Biochemist: The target is a DUF3024 domain-containing protein from Gammaproteobacteria, and the binder is a nanobody; each chain is numbered sequentially.
Target sequence: MSQYTFPVTPQLNAISEFLSEAHARIQQNFTTINPVVGINQQMRASGIPADVITIDCLTSNRRILIILHDSTPDVARYQFGKRDRDPEKAYREIALNALTADQLYQWMGEYFSE
Starting nanobody sequence: QVQLQESGGGLVQPGGSLRLSCAASGRFSKSDIMSWFRQAPGKEREFVAVAIGAGGLEFYADSVQGRFTVSRDDAKNTVYLQMNSLKPEDTAVYYCAILKSIGFRLENQYWGQGTQVTVSS

Predicted starting complex, target first:
Amino acid sequence: MSQYTFPVTPQLNAISEFLSEAHARIQQNFTTINPVVGINQQMRASGIPADVITIDCLTSNRRILIILHDSTPDVARYQFGKRDRDPEKAYREIALNALTADQLYQWMGEYFSE
Amino acid sequence: QVQLQESGGGLVQPGGSLRLSCAASGRFSKSDIMSWFRQAPGKEREFVAVAIGAGGLEFYADSVQGRFTVSRDDAKNTVYLQMNSLKPEDTAVYYCAILKSIGFRLENQYWGQGTQVTVSS
Repeated sequence: MSQYTFPVTPQLNAISEFLSEAHARIQQNFTTINPVVGINQQMRASGIPADVITIDCLTSNRRILIILHDSTPDVARYQFGKRDRDPEKAYREIALNALTADQLYQWMGEYFSE
Repeated sequence: QVQLQESGGGLVQPGGSLRLSCAASGRFSKSDIMSWFRQAPGKEREFVAVAIGAGGLEFYADSVQGRFTVSRDDAKNTVYLQMNSLKPEDTAVYYCAILKSIGFRLENQYWGQGTQVTVSS
């Protein structure tokens, strides 16, 4: 279980709560995916005011990457990629208030089942 | 190991422009995180700008938003900071930094030696 090294921003806190709910629903409804959520604050440790969330599916080697930058607290940037290679696609944006537990559940269920 | 060297600093009048360059000794990965920081005398080093990977995702400190632009040229192994509408408050040593990454497995951060920017009438 990761521990936070820096204070949790409001946007990180909100998404972390939704992620906990979505993760529990995935484990209840899926037998072949077991997502692992990681919070990475190394950008912040390096002086960049941002946090990274990774949602990894070990069986499919897929990753959902979410970037939360302090300068745009109402928007999350994300991409769907793989755990072991550089991303091939540009980041997409989603309003933070649309990144709900239902949305996260849908992302994990759809992308990790492919 | 990555070595970084900034250039392009100097003395400029308020309202002027400068372009900083940061030459790297090695090739960039598409997930490398490239940033600029600055440190004025007697102050702590502060974040200026970041390019997160090669996909065009950039963020800026509020104090420079709309005036500064970060970019990367992977063919030249170089990071740039275009600084427009410079103010005396922008006077600082500017540092280039790269946080090495493969698939956002963040590894070591490397720093340049800095280049002085002085904005004075």
The structures and binding outcomes here are all computed, the outcomes being estimates from predicted interface scores, and nothing has been measured. The first edit is Leu57Gln, in CDR2. What does swapping a greasy side chain for a polar amide do?

Structural biologist: Computed binding goes down. In the starting design, the binder's Leu57 rests against the target's Arg77 and Tyr91. Gln57 keeps the Tyr91 contact and hydrogen-bonds to Arg77, yet that doesn't make up the difference. Probably the polar amide is a poorer partner for Tyr91 than leucine is. The starting design remains the working design.

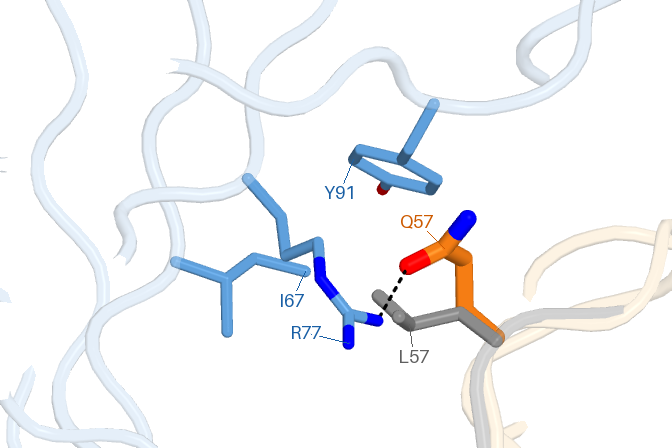
Close-up of Leu57Gln, with the old side chain in gray, the new one in orange and the target's Ile67, Arg77 and Tyr91 in blue. In every panel, a dashed line is a polar contact in that particular model; the text goes by what most predictions agree on, which may be fewer bonds.

Biochemist: The next round combines three edits on that same design: Ser29Lys in CDR1, with Ile102Leu and Arg105Gly in CDR3. How does the set fare?

Structural biologist: Computed binding stays about level. None of the three positions has a firm hold on the target before or after; Ser29 and Ile102 only graze the target's Asp86. The shifts are next door: the binder's Lys30 leaves Asp86 for Glu88, and Gly103 loses its backbone hydrogen bond to the target's Arg63. Edits at such loosely engaged positions may simply have little to gain or lose. None is carried forward.

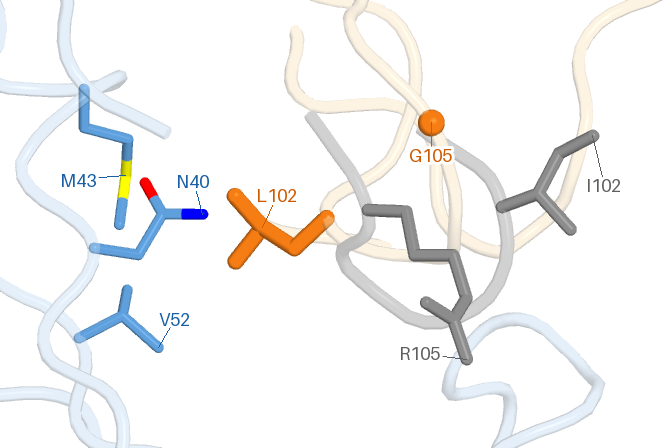
Close-up of Ile102Leu and Arg105Gly, with the target's Asn40, Met43 and Val52.

Biochemist: Now Ser29Gly alone, again on the starting design. Does CDR1 need any side chain there?

Structural biologist: Apparently not: the edit is expected to make little difference. Ser29's faint touch on the target's Asp86 disappears, and so does the backbone hydrogen bond from the binder's Lys30 to Asp86, while the binder's Phe104 picks up the target's Pro87. The gain and the losses may roughly cancel. The working design stays as it was.

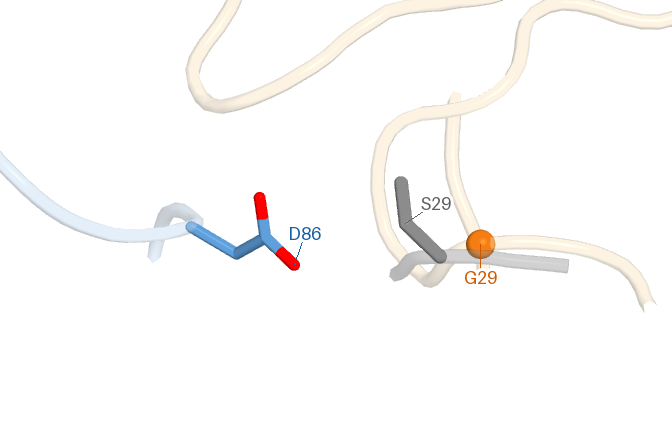
Close-up of Ser29Gly, with the target's Asp86.

Biochemist: Next is Gly103Phe, in CDR3. It puts a large aromatic ring where there was no side chain at all. What happens?

Structural biologist: Computed binding goes up. Gly103 uses its backbone to hydrogen-bond with the target's Arg63 and Asp86. Phe103 keeps the Arg63 bond, gives up the one to Asp86, and lays its ring against the target's Asp84, Arg85 and Asp86. The likely benefit is the added contact surface. Gly103Phe is carried forward, so the working design now has Phe103.

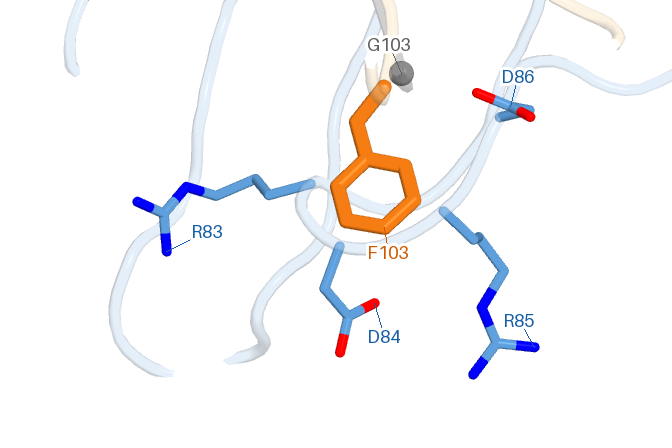
Close-up of Gly103Phe, with the target's Arg83, Asp84, Arg85 and Asp86.

Biochemist: On that design, four edits go in together: Ser29Pro and Ser31Met in CDR1, Gly56Leu in CDR2 and Leu99Phe in CDR3. All but the proline add bulk to the loops. Does the bulk pay?

Structural biologist: It brings no clear change in computed binding. Leu56 gains contacts with the target's Glu88, Lys89 and Tyr91. Against that, Met31 lacks the hydrogen bond Ser31 made to the target's Asp86, and Phe99 moves from the target's Met43 to Ser46 and Ile48. The backbone hydrogen bond from the binder's Glu107 to the target's Gln42 is lost too. New greasy contact is probably being paid for with lost polar contact, though the set can't be split into single effects. The working design is unchanged.

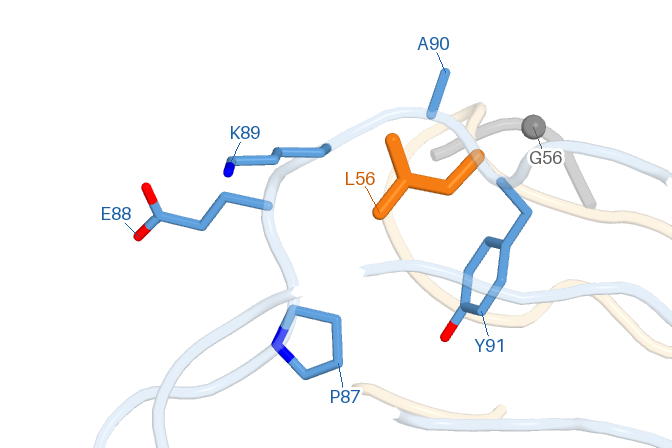
Close-up of Gly56Leu, with the target's Pro87, Glu88, Lys89, Ala90 and Tyr91.

Biochemist: Another set of four: Ile33Asp and Ser35Tyr in CDR1, Val50Met in CDR2 and Gln109Asn in CDR3. How does the interface take a charge at 33 and a big ring at 35?

Structural biologist: The set is expected to hurt badly. The model can't place this variant on the target with any confidence, so there are no new contacts to interpret. In the working design, Ile33 sits on the target's Met43, Ser35 and Val50 meet Ile48, and Gln109 hydrogen-bonds to Ser46. A negative charge facing Met43 is a plausible culprit, but the four edits are not separated. None is kept.

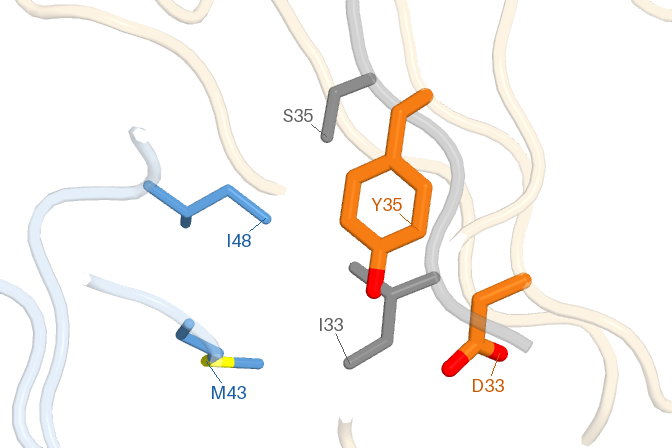
Close-up of Ile33Asp and Ser35Tyr, with the target's Met43 and Ile48.

Biochemist: Now a more polar set on the Phe103 design: Lys30His in CDR1, Gly53Ser and Gly56Ser in CDR2, and Arg105Asn in CDR3. What do small polar groups do here?

Structural biologist: Computed binding goes up. Gly53 had no firm contact and Gly56 only a slight one with the target's Lys89. Ser53 and Ser56 both hydrogen-bond to the backbone of Lys89, and Ser53 also touches Tyr91. Asn105 hydrogen-bonds to the target's Arg63, which Arg105 did not engage, while His30 stays against Asp86 as Lys30 did. The extra hydrogen bonds probably help, but no single edit can claim the gain. All four are carried forward alongside Phe103.

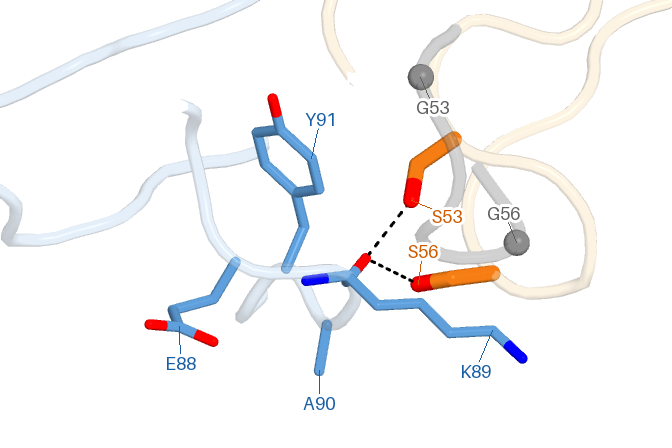
Close-up of Gly56Ser and Gly53Ser, with the target's Glu88, Lys89, Ala90 and Tyr91.

Biochemist: On this updated design come Gly55Trp and Leu57Tyr in CDR2, plus Leu99Gly and Phe103Ile in CDR3. Can tryptophan at 55 find a place?

Structural biologist: It finds one, but computed binding falls sharply. Trp55 reaches the target's Met43, Ile67, Pro87 and Tyr91, where Gly55 had only brushed Lys89. The whole binder shifts, however. His30 leaves Asp86, Ile33 leaves Met43 and Ser35 leaves Ile48. Gly99 has no hold on the target, and Ile103 retains only Arg85 of the three residues Phe103 covered, though its backbone now bonds to Asp86. Fitting the bulky ring may displace the rest of the interface, but the four edits share the blame. The working design stands.

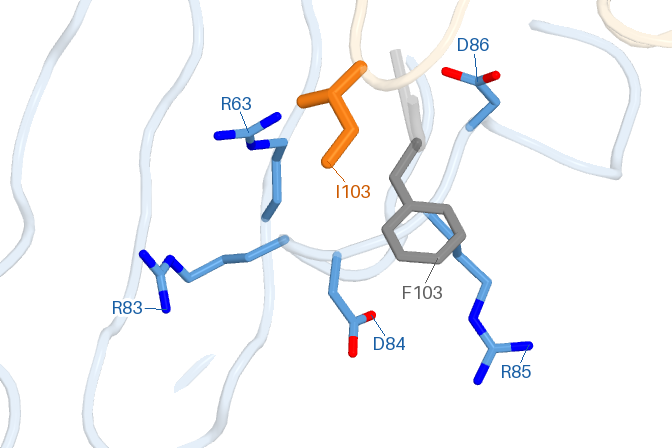
Close-up of Phe103Ile, with the target's Arg63, Arg83, Asp84, Arg85 and Asp86.

Biochemist: Then Gly55Leu by itself, a smaller greasy group at the same CDR2 position. What does it do?

Structural biologist: Computed binding goes down. Leu55 touches the target's Ile67, Gln79 and Pro87, but the binder's Ile52 loses both Met43 and Ile67, and His30 loses Asp86. It looks as though a side chain at 55 crowds out better-placed neighbors. Gly55 stays.

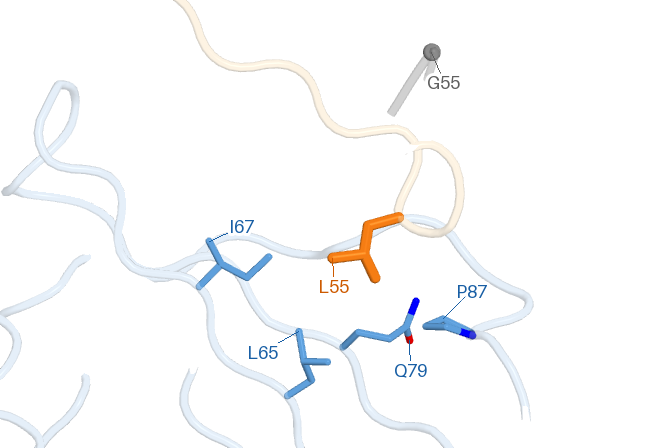
Close-up of Gly55Leu, with the target's Leu65, Ile67, Gln79 and Pro87.

Biochemist: Ile33Ala is next, trimming a CDR1 side chain while keeping it nonpolar. Is the smaller group enough?

Structural biologist: No, the trim is expected to hurt. Ile33 fills space against the target's Met43; Ala33 doesn't reach it and only skims Ile48. Nearby, His30 swaps Asp86 for Pro87, and Ser56 no longer rests on Lys89. The simplest inference is that alanine is too small to cover Met43. Ile33 is retained.

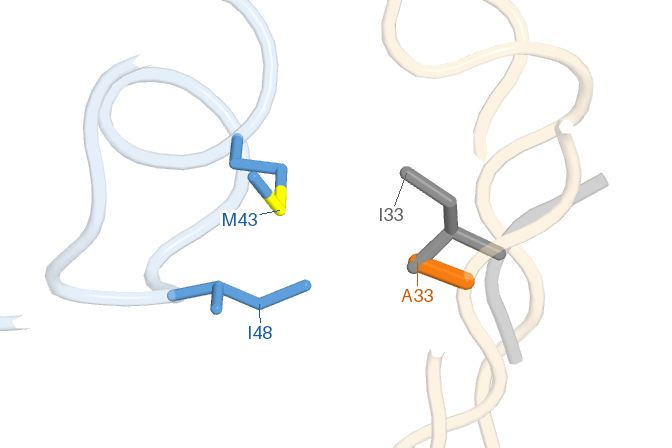
Close-up of Ile33Ala, with the target's Met43 and Ile48.

Biochemist: What about Glu107Asp in CDR3, which keeps the negative charge but shortens the side chain?

Structural biologist: Computed binding barely moves. Residue 107 holds the target's Gln42 through a backbone hydrogen bond, and that bond is there with either side chain. Since the backbone does the work, the side chain's length probably matters little. The edit isn't adopted.

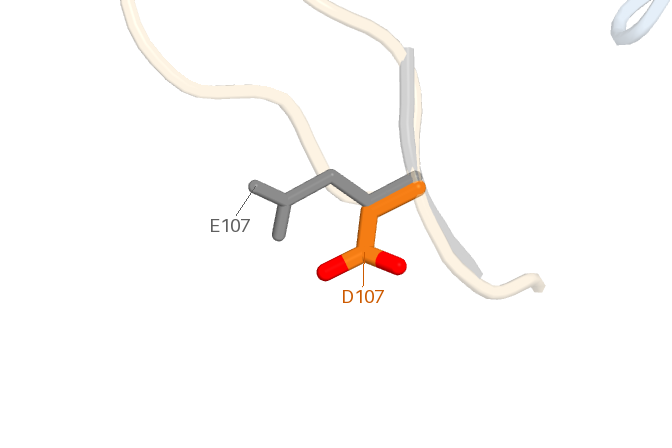
Close-up of Glu107Asp, with no target residue near enough to be drawn.

Biochemist: Ile52Leu, in CDR2, is subtler still: the same atoms, branched differently. Does the interface notice?

Structural biologist: Very much so; computed binding drops a long way. Yet Leu52 touches the same two target residues as Ile52, Met43 and Ile67. The losses are around it: the binder's Phe104 comes away from Met43 and Ile67, and Ser53 from Tyr91. Perhaps the different side-chain shape disturbs the neighbors, but the contacts don't fully explain so large a fall. Ile52 remains.

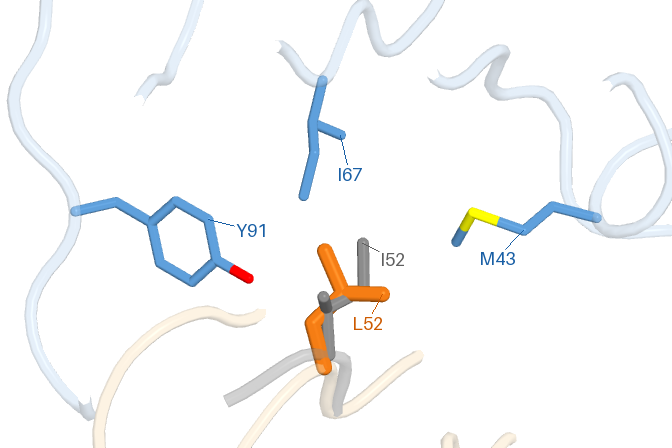
Close-up of Ile52Leu, with the target's Met43, Ile67 and Tyr91.

Biochemist: Three edits now: Ser29Ala in CDR1, Ala54Asp in CDR2 and Phe103Val in CDR3. What becomes of the patch around 103?

Structural biologist: It empties, and computed binding goes down steeply. Val103 has none of Phe103's contacts with the target's Asp84, Arg85 and Asp86, and its backbone bonds to Asn40 instead of Arg63. Ser53 and Ser56 also lose their hydrogen bonds to the Lys89 backbone. Valine is probably too small to replace the ring, though Asp54, beside those serines, may contribute. The working design is unchanged.

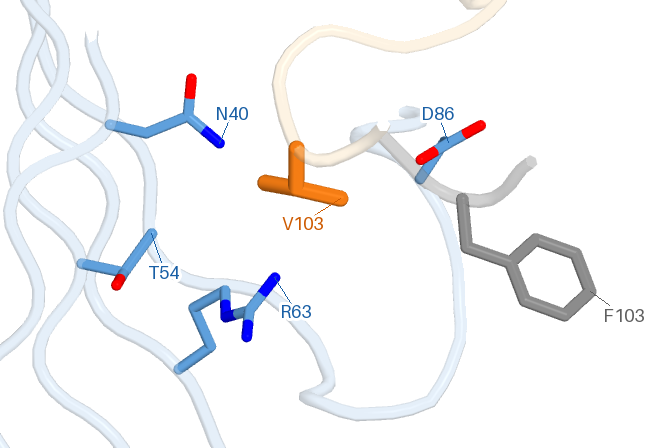
Close-up of Phe103Val, with the target's Asn40, Thr54, Arg63 and Asp86.

Biochemist: Phe59Lys comes next, replacing an aromatic ring in CDR2 with a positive charge. How is that received?

Structural biologist: Poorly: it is expected to hurt a great deal. Phe59 lies against the target's His69 and Arg77. Lys59 still touches His69, but its charge now sits near that of Arg77, and the two likely repel. The binder's Phe104 also loses Met43 and Ile67. Phe59 stays.

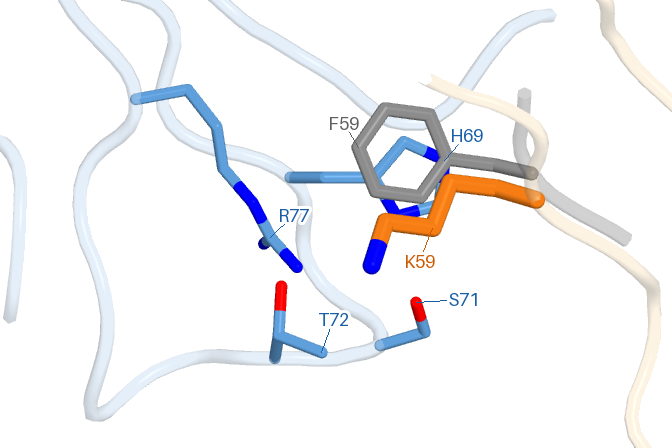
Close-up of Phe59Lys, with the target's His69, Ser71, Thr72 and Arg77.

Biochemist: Gly55Leu returns, this time with two CDR3 edits, Leu99Ile and Glu107Gly. Does the company change anything?

Structural biologist: Computed binding still goes down. Leu55 meets the target's Gln79, and once more Ile52 loses Met43 and Ile67. Ile99 only skims Gln42 and Ser46, and Gly107 drops the backbone hydrogen bond to Gln42. Leu55 probably carries some of the cost, since it also hurts alone, but this round can't apportion it. Nothing is carried forward.

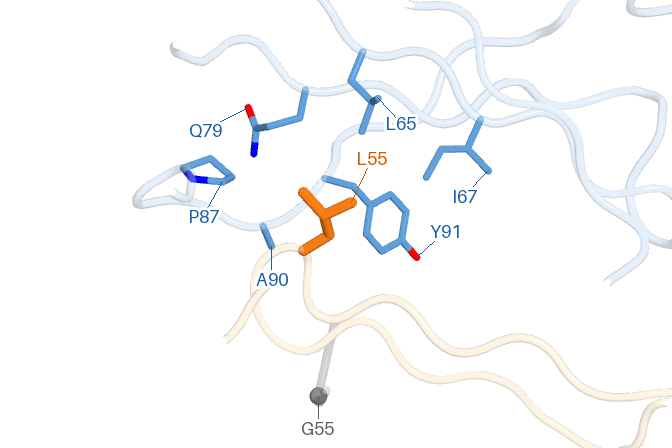
Close-up of Gly55Leu, with the target's Leu65, Ile67, Gln79, Pro87, Ala90 and Tyr91.

Biochemist: The same two CDR3 edits, Leu99Ile and Glu107Gly, now come with Gln109Asn, and Gly55 is left alone. What does the prediction say?

Structural biologist: Computed binding goes up. Ile99 covers the target's Gln42 and Met43 just as Leu99 did, Gly107 keeps the backbone hydrogen bond to Gln42, and Asn109 still hydrogen-bonds to Ser46. The binder's Leu106 gains Asn40 and Phe37 gains Ile48, while Phe104 gives up Met43. These modest trades don't clearly explain the gain, and the three edits aren't separated. All three join the working design.

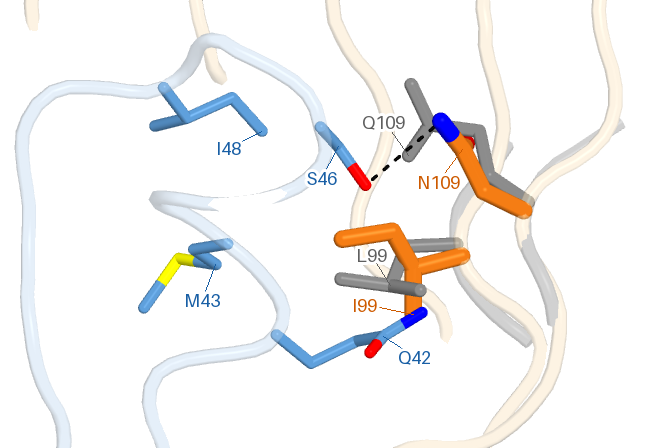
Close-up of Leu99Ile and Gln109Asn, with the target's Gln42, Met43, Ser46 and Ile48.

Biochemist: On that design, Ser31Tyr and Ser35Asp in CDR1 are combined with Gly55Glu and Ser56Val in CDR2. How do they do?

Structural biologist: Computed binding falls heavily. Tyr31 covers the target's Asp86 and Pro87 but loses Ser31's hydrogen bond to Asp86. Asp35 sits against greasy Ile48, and Glu55 finds no firm partner. Val56 can't make the side-chain hydrogen bond that Ser56 gave the Lys89 backbone, and Ser53's bond there goes as well. Lost polar contact at Lys89 is one likely cause among several. The edits are dropped.

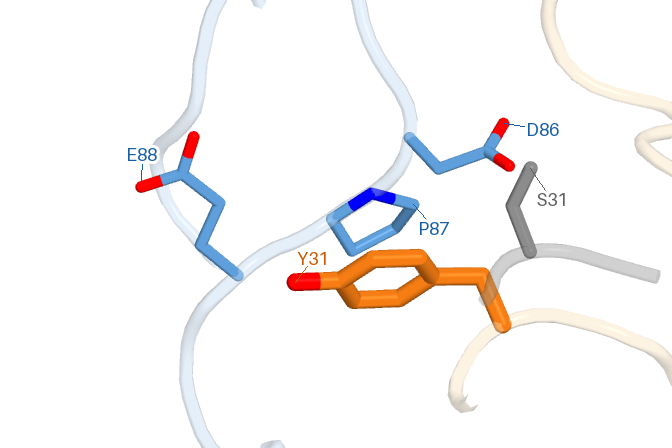
Close-up of Ser31Tyr, with the target's Asp86, Pro87 and Glu88.

Biochemist: Another set on the same design: Gly55Leu in CDR2, with Phe103Arg and Asn109Gln in CDR3. Could arginine suit the acidic residues near 103?

Structural biologist: It reaches them, but the set is expected to hurt severely. Arg103 touches the target's Asp84 and Arg85, and its backbone bonds to Arg63 and Asp86. Gln109 keeps Asn109's contacts with Ser46. What disappears is the grip on Lys89 by Ser53 and Ser56, close to the new Leu55. Bulk at 55 is again a reasonable suspect, though Arg103 may share the blame. The working design stays put.

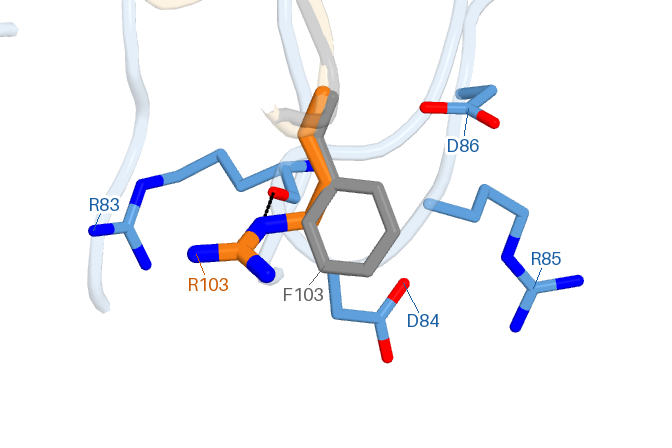
Close-up of Phe103Arg, with the target's Arg83, Asp84, Arg85 and Asp86.

Biochemist: So which design finishes on top, and what does it carry?

Structural biologist: The one set by the round with Leu99Ile, Glu107Gly and Gln109Asn. It also has Gly103Phe, Lys30His, Gly53Ser, Gly56Ser and Arg105Asn, and its computed binding is far above the starting design's.
Final nanobody sequence: QVQLQESGGGLVQPGGSLRLSCAASGRFSHSDIMSWFRQAPGKEREFVAVAISAGSLEFYADSVQGRFTVSRDDAKNTVYLQMNSLKPEDTAVYYCAIIKSIFFNLGNNYWGQGTQVTVSS

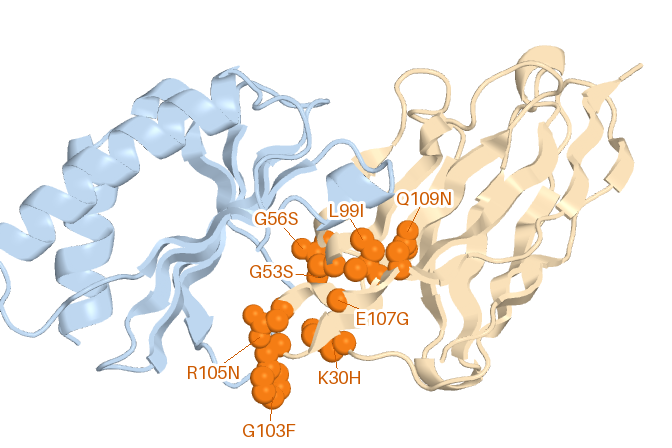
The whole final complex, with the target in pale blue, the binder in pale orange and the side chains that differ from the start as orange spheres.

Biochemist: What, then, does this target want from a binder?

Structural biologist: The predictions favor a greasy core with polar contacts around it. For the core, keep Ile33 against the target's Met43, Ile52 against Met43 and Ile67, Leu57 against Arg77 and Tyr91, and Phe59 against His69 and Arg77. Each of these lost ground when changed alone, even when Ile52 became leucine. At 103, a broad aromatic ring over Asp84, Arg85 and Asp86 is favored: phenylalanine helped alone, while isoleucine, valine and arginine all appeared in sets that fell sharply.

Biochemist: And around that core?

Structural biologist: Small hydroxyl side chains at 53 and 56 suit the Lys89 backbone, and Asn105 suits Arg63, though they arrived together with His30, so their separate worth is unknown. At 107 the backbone contact with Gln42 seems to matter more than the side chain. Ile99 and Asn109 belong to a favorable set, but neither was tested alone. Position 29 looks tolerant, since glycine there changed little.

Biochemist: What should a designer avoid?

Structural biologist: Above all, side chains at 55. Leucine hurt there alone, and every set with leucine, tryptophan or glutamate at 55 also lost ground, so glycine is the safer choice. Avoid a positive charge at 59, near Arg77. Be wary of acidic groups at 33 and 35, facing Met43 and Ile48, though those were seen only in mixed sets. And don't judge an edit by its new contacts alone: several side chains here gained a contact while their neighbors lost better ones.